The target is the peptidoglycan-associated lipoprotein Pal from Verrucomicrobiota, possibly just one domain of it.

Target sequence: MGEYALSDVDGLPADGDRSVVDPVYFAYDSSQVNPEEAGKVEKVAELLNKNKWQGVIVEGHTDERGSREYNLALGERRALAVRDYLISLGVDPSKIQTKSYGEEMPDNMGHDESAWRANRRAVFAMY

Starting minibinder sequence: SRREAEEIAEAARNIIQAFPEKAEELLEKFVEGYTAVLPEEEKPEARRVYREILEQLLAEWRAQ

Here is the predicted structure of the unmutated complex.
Amino acid sequence: MGEYALSDVDGLPADGDRSVVDPVYFAYDSSQVNPEEAGKVEKVAELLNKNKWQGVIVEGHTDERGSREYNLALGERRALAVRDYLISLGVDPSKIQTKSYGEEMPDNMGHDESAWRANRRAVFAMY
Amino acid sequence: SRREAEEIAEAARNIIQAFPEKAEELLEKFVEGYTAVLPEEEKPEARRVYREILEQLLAEWRAQ
Repeated sequence: MGEYALSDVDGLPADGDRSVVDPVYFAYDSSQVNPEEAGKVEKVAELLNKNKWQGVIVEGHTDERGSREYNLALGERRALAVRDYLISLGVDPSKIQTKSYGEEMPDNMGHDESAWRANRRAVFAMY
Repeated sequence: SRREAEEIAEAARNIIQAFPEKAEELLEKFVEGYTAVLPEEEKPEARRVYREILEQLLAEWRAQ
């Protein structure tokens, strides 16, 4: 029964599909979900509440400005803000994981405002 | 307990700051979701405690 290789052959948790709903974007040094971004979070909640997906990983990111440690924490706060809104929309908390990448996984490698805007985000990985 | 209270307070601040006009509705649903995993007999007391925390934070936000 337990030899169906849960520990050996079973892969790590699914990485998820990041193409289902676009990222939530944030202002500089902010973890506030702006109202104009709320529709993205509401769409994720709808998808999870229909039971077509097992869950979501909310991945927080920052631009490069500031210390690595500060940005790890800021990314976490961004992911948690999105999670909290999902819960307020009726999503089962057990379906939501959060992760912060800080500044380490930029979407845009540039060093100007357009790059920084693209990097200040929370990404939805649906699985 | 203290960690749970801090988590609830942080969540409340996030919701209130983002959606102040809808905060009461969103916070009520948040409490329901956050406590849903508890045994049914524990839910009323947990929800009462968490609602008191959220009402205080909402009042503080409105006073500034």

Nothing here has been tested at the bench: every structure and every change in binding is a computed prediction.

Does the binder edit K22R give Pal a stronger partner than the parent sequence, meaning the best design so far? Yes, the prediction is a stronger partner. K22, in the binder's second helix, has no steady contact with the target, whereas R22 forms a salt bridge with Pal's E42. Both side chains are positive, but arginine reaches farther and spreads its charge over a broad tip, which probably suits this glutamate. R22 is carried forward.

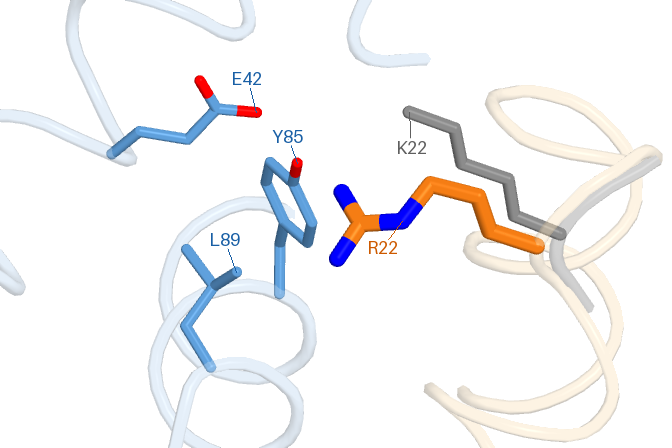
K22R near Pal's E42, Y85 and L89, with the old side chain in gray, the new one in orange and target residues in blue. Throughout, dashed lines are the polar contacts of just the one model drawn; the text follows the consensus of the predictions, so the two can differ.

In which direction does R22H move binding? Downward: predicted binding deteriorates. Histidine is shorter and mostly uncharged, and the salt bridge to Pal's E42 disappears. Other contacts shift, with the binder's A18 and F19 gaining Pal's V33 while its Q17 loses a hydrogen bond to Pal's Q32, but these exchanges apparently do not make up for the bridge. R22 stays.

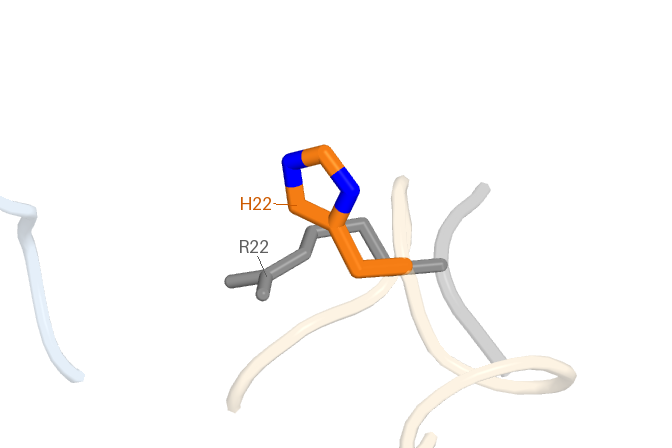
R22H, with the old binder laid onto the new pose and no target residue near enough to draw.

Suppose you are choosing a variant to order: does N14S with F30R bind better or worse than the parent sequence? Far worse, by prediction, with no reliable bound arrangement. In the parent, N14 of the first helix touches Pal's A81 and hydrogen bonds to its D84, while F30 of the second helix lies against Pal's D84, I87 and S88. Serine may be too short and arginine a poor substitute for a nonpolar ring, but this trial cannot apportion the blame. Neither edit is kept.

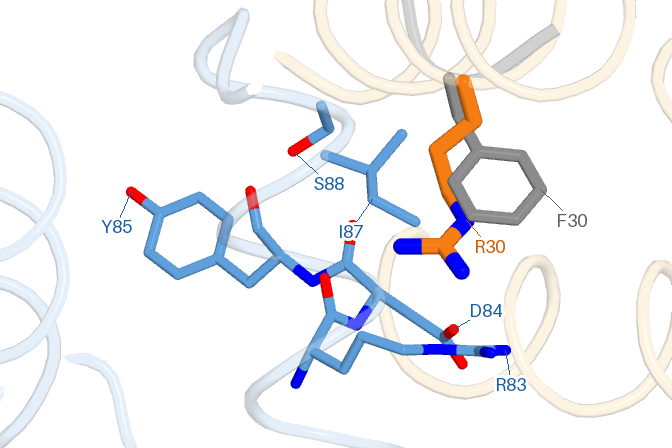
F30R laid onto the earlier design's pose, beside Pal's R83, D84, Y85, I87 and S88.

Would G33V make the binder weaker or stronger? Much stronger, the prediction says. With no side chain, G33 in the second helix only grazes Pal's I87 and P93. Valine settles against both and against Pal's G90, probably filling a gap and shielding nonpolar surface from water. The binder's V33 joins the parent sequence.

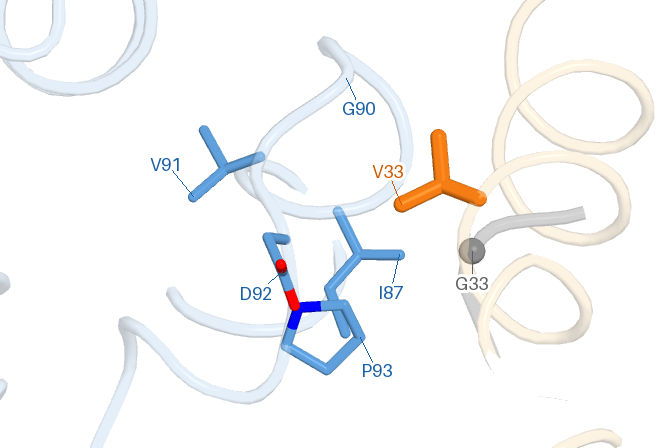
G33V beside Pal's I87, G90, V91, D92 and P93.

Does R13L together with V33G give Pal a stronger partner? No, a much weaker one is predicted, and its placement on the target is uncertain. R13, in the first helix, has no steady contact to lose, but glycine removes the binder's packing on Pal's I87, G90 and P93. Undoing the previous gain plausibly explains much of the drop, though leucine may add to it. Both edits are discarded.

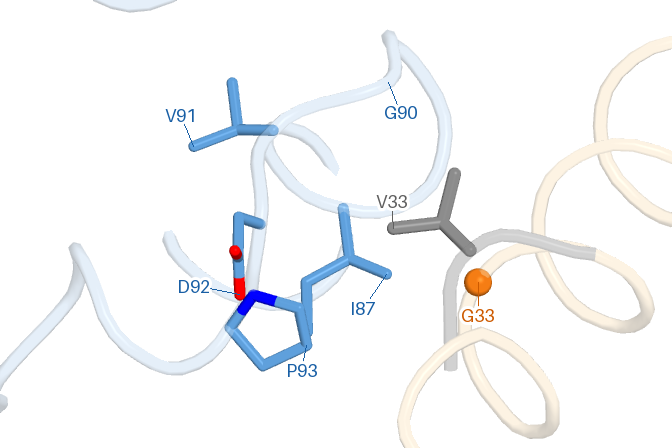
V33G laid onto the earlier design's pose, near Pal's I87, G90, V91, D92 and P93.

Which way does binding move with A18S and E25A? Upward: modelled binding improves. A18, at the end of the first helix, only brushes Pal's Q32 and V33. Serine stays small but adds a hydroxyl, hydrogen bonding to the backbone of Pal's V33 and nestling against that residue. Position 25 in the second helix has no steady target contact before or after. The new bond is the likelier explanation, although the edits are not tested apart, and both are carried forward.

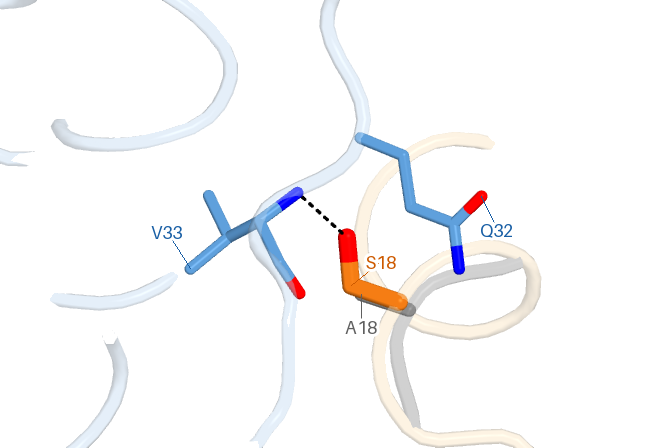
A18S beside Pal's Q32 and V33.

Is F19Y a better or worse variant to order? Far worse; predicted binding drops sharply. F19, in the loop between the binder's first two helices, rests against Pal's V33, A38 and Y85. Tyrosine keeps only Y85, and the neighboring S18 also stops packing against Pal's V33. The added hydroxyl seems to fit badly in this largely nonpolar spot, so F19 remains.

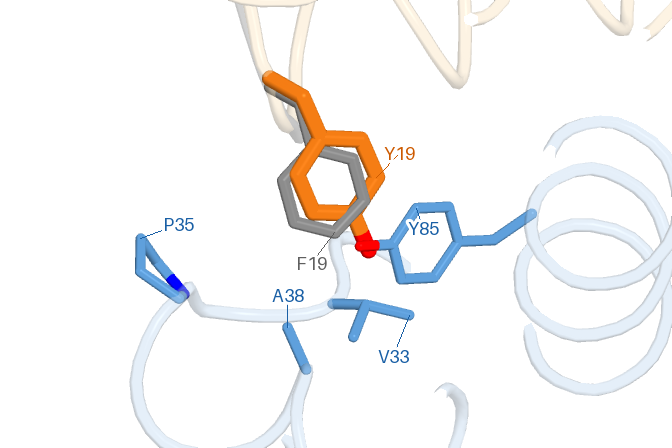
F19Y among Pal's V33, P35, A38 and Y85.

Would K29R with F30R bind more weakly or more strongly? Much more weakly, most likely, as no dependable complex is predicted. In the parent's second helix, K29 leans on Pal's S88 and F30 covers its D84, I87 and S88. K29R preserves charge, while F30R trades a ring for a flexible, charged chain. Its presence in both this trial and the N14S trial makes F30R the main suspect, despite the nearby acidic D84, but it is never tried alone. The parent sequence stands.

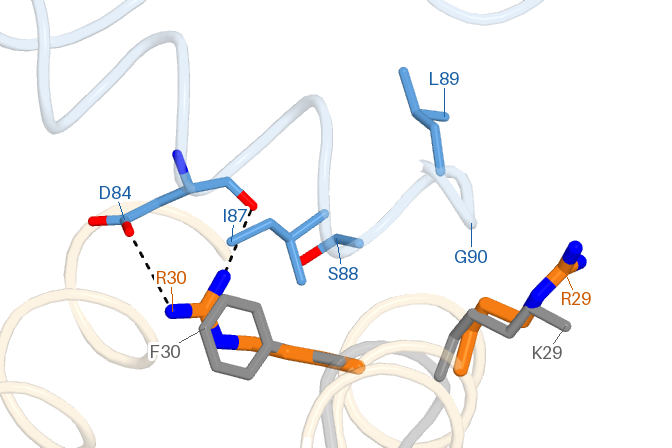
F30R and K29R near Pal's D84, I87, S88, L89 and G90.

Do F19H and V33I give the target a stronger partner? No, the modelled partner is far weaker and has no trustworthy position on Pal. Histidine puts a smaller, polar ring where F19 meets Pal's V33, A38 and Y85. Isoleucine adds bulk where the binder's V33 fits against Pal's I87 and G90. Either mismatch could be responsible, and neither edit is retained.

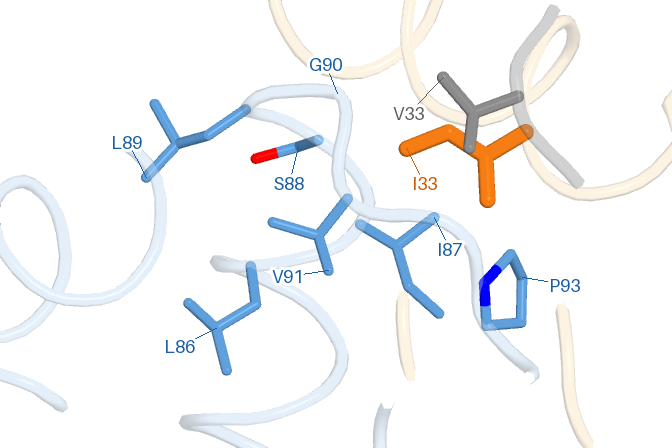
V33I laid onto the earlier design's pose, near Pal's L86, I87, S88, L89, G90, V91 and P93.

In which direction does A11N take binding? Steeply downward in the prediction, which no longer places the binder with confidence. A11, in the first helix, sits against Pal's D84. Asparagine could in principle hydrogen bond to an aspartate, but there may be room here for little more than alanine's methyl group, and asparagine is also less comfortable in a helix. A11 is kept.

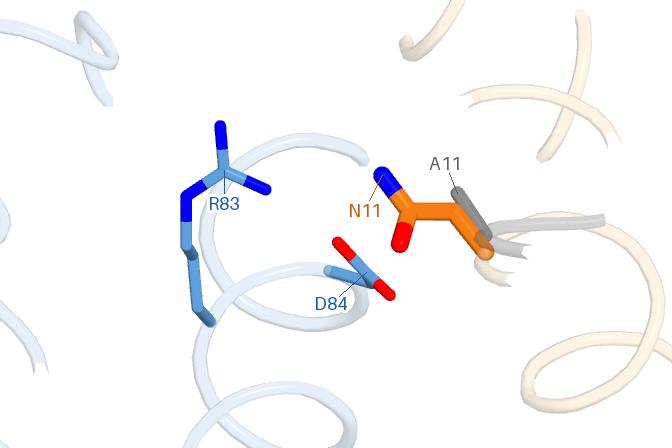
A11N laid onto the earlier design's pose, beside Pal's R83 and D84.

Would ordering L26S get you a better or worse binder? A far worse one is expected, with no convincing bound structure. L26, in the second helix, lies against Pal's Y85 and S88. Small, polar serine probably leaves a hollow where leucine covered the tyrosine ring. As the only edit in this trial, it shows how much the design depends on this position, and leucine stays.

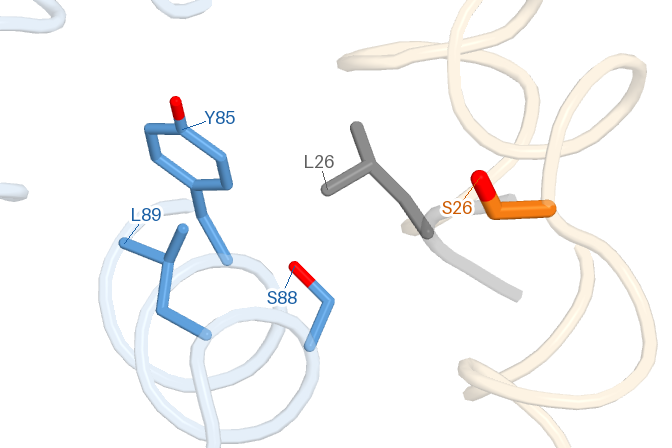
L26S laid onto the earlier design's pose, near Pal's Y85, S88 and L89.

Would E4D with L54A bind Pal more weakly or more strongly? More strongly, according to the prediction. Position 4 is in the binder's first helix and position 54 in its third, and neither has a steady target contact before or after the edits. The contacts do not explain this gain, nor can it be assigned to either edit. Both enter the parent sequence.

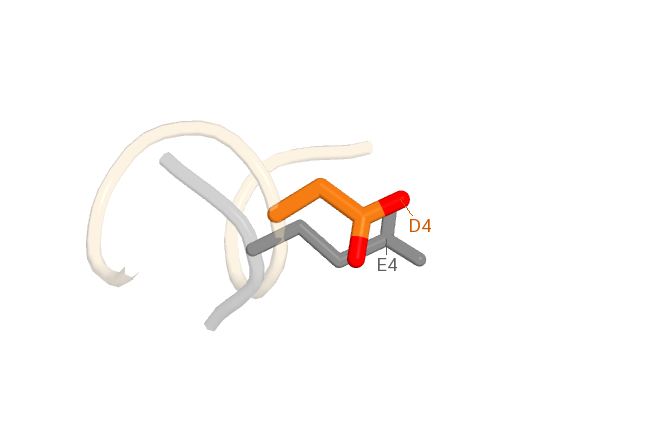
E4D, with no target residue near enough to draw.

Does Q17S with S18Y give Pal a stronger partner? No, a much weaker one is predicted. Q17, in the first helix, touches Pal's Q32 and makes a backbone hydrogen bond with it, whereas serine hardly reaches it. Y18 gives up the bond to Pal's V33, instead hydrogen bonding to its S31 and touching S31, Q32 and A81. The binder's I15 also leaves Pal's D84. New contacts need not repay lost ones, and the large ring may be displacing the helix. Both edits are dropped.

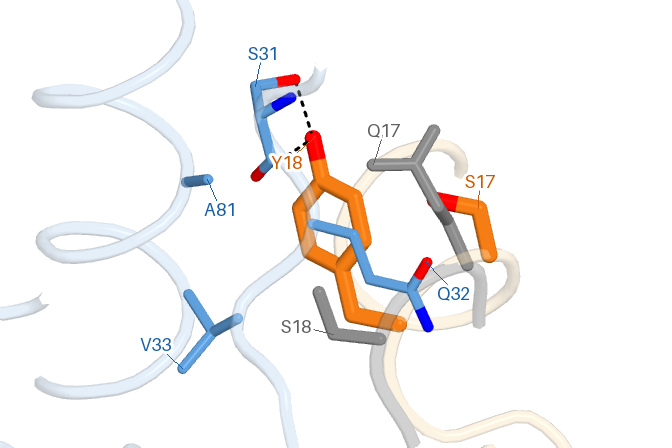
S18Y and Q17S near Pal's S31, Q32, V33 and A81.

Which way does binding go with L26A and F30L? Sharply downward, by prediction, with the binding arrangement left in doubt. Both edits shrink second-helix side chains, L26 against Pal's Y85 and S88, and F30 against its D84, I87 and S88. The replacements are still nonpolar, which suggests that size and shape matter too, though their separate effects are unknown. The parent sequence is unchanged.

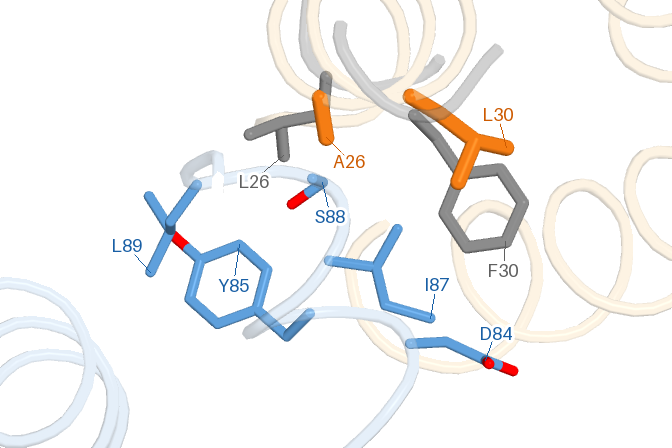
F30L and L26A laid near Pal's D84, Y85, I87, S88 and L89.

If you order S18T with F19W, do you get better or worse binding? Far worse; computed binding falls. T18 retains a hydroxyl but loses the hydrogen bond to Pal's V33, while W19 keeps Pal's V33 and Y85 but loses A38. Elsewhere, the binder's V33 gains Pal's P93 and its I15 loses Pal's D84. Enlarging adjacent residues may crowd this corner and tilt the binder. Neither edit is adopted.

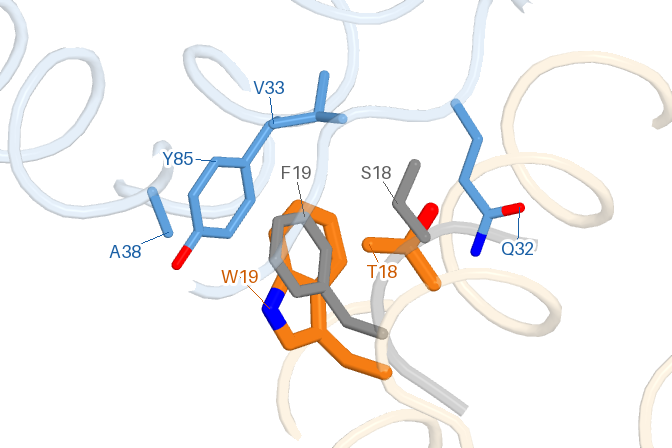
F19W and S18T near Pal's Q32, V33, A38 and Y85.

Would S18A with V33G be weaker or stronger? Much weaker, the prediction indicates. Both binder positions return to their starting residues and merely skim the target, losing the hydrogen bond to Pal's V33 and the close fit on its I87 and G90. Although the binder's F19 gains Pal's P35, its E7 loses a salt bridge with Pal's R83 and its N14 lets go of Pal's A81 and D84. The reverted positions may therefore help seat the whole first helix. The binder keeps S18 and V33.

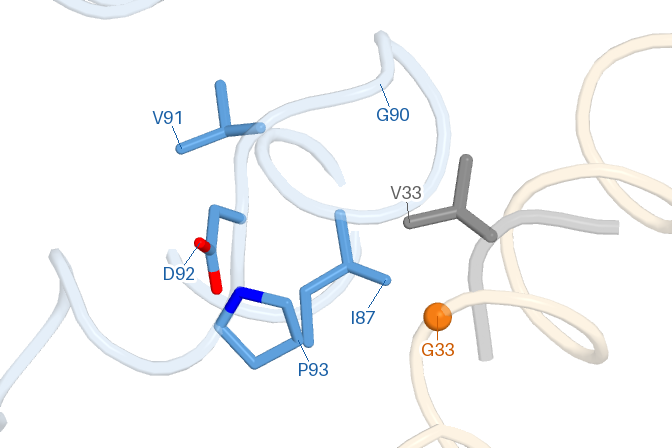
V33G beside Pal's I87, G90, V91, D92 and P93.

Does F30W give the target a stronger partner? No, a roughly equivalent one is predicted. Tryptophan preserves the packing on Pal's D84, I87 and S88 and adds a hydrogen bond to D84, while the binder's Q17 gains one to the backbone of Pal's S31. The site seems to accept a larger aromatic ring, but the added bonds bring no clear benefit, perhaps because those groups are equally well satisfied by water. F30 stays.

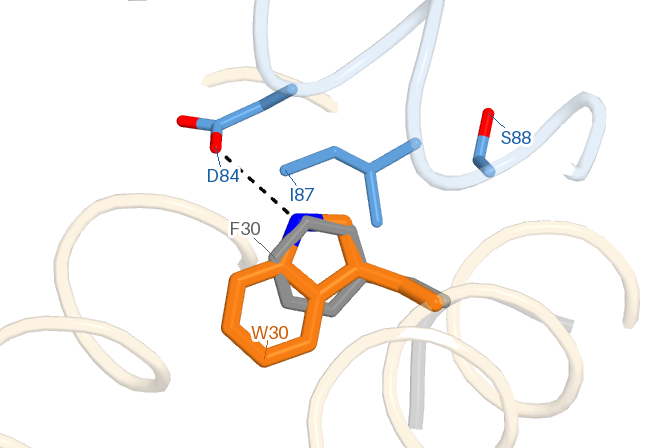
F30W beside Pal's D84, I87 and S88.

The best design overall carries E4D, A18S, K22R, E25A, G33V and L54A. It is predicted to bind far better than the starting design, with a confidently modelled interface.

Final sequence: SRRDAEEIAEAARNIIQSFPERAEALLEKFVEVYTAVLPEEEKPEARRVYREIAEQLLAEWRAQ

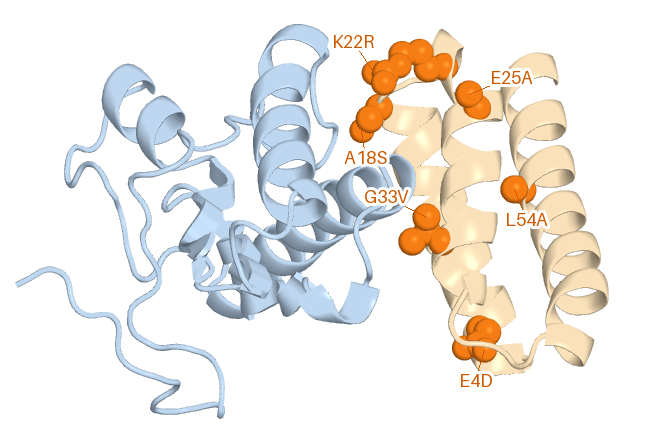
The final complex, with Pal in pale blue, the binder in pale orange and side chains that differ from the start as orange spheres.

For this surface of Pal, the predictions favor closely fitted nonpolar side chains: phenylalanine at binder position 19 against Pal's V33, A38 and Y85, leucine at 26 against Y85 and S88, phenylalanine or tryptophan at 30 over D84, I87 and S88, and valine at 33 against I87 and G90. Position 11, facing Pal's D84, does best kept small, as alanine.

Around that packing, they favor arginine at binder position 22, which pairs with Pal's E42 and also hydrogen bonds to its Y85 in the final model, and probably serine at 18 for the backbone of Pal's V33. The binder's E7, N14 and Q17 supply further polar links to Pal's R83, D84 and Q32 respectively, though their individual worth is untested.

The predictions argue against asparagine at binder position 11, tyrosine at 19, histidine at 22, serine at 26 and glycine at 33. With less certainty, since the evidence comes from paired edits, they also discourage larger residues at 18, other rings at 19, isoleucine at 33, alanine at 26, and arginine or leucine at 30.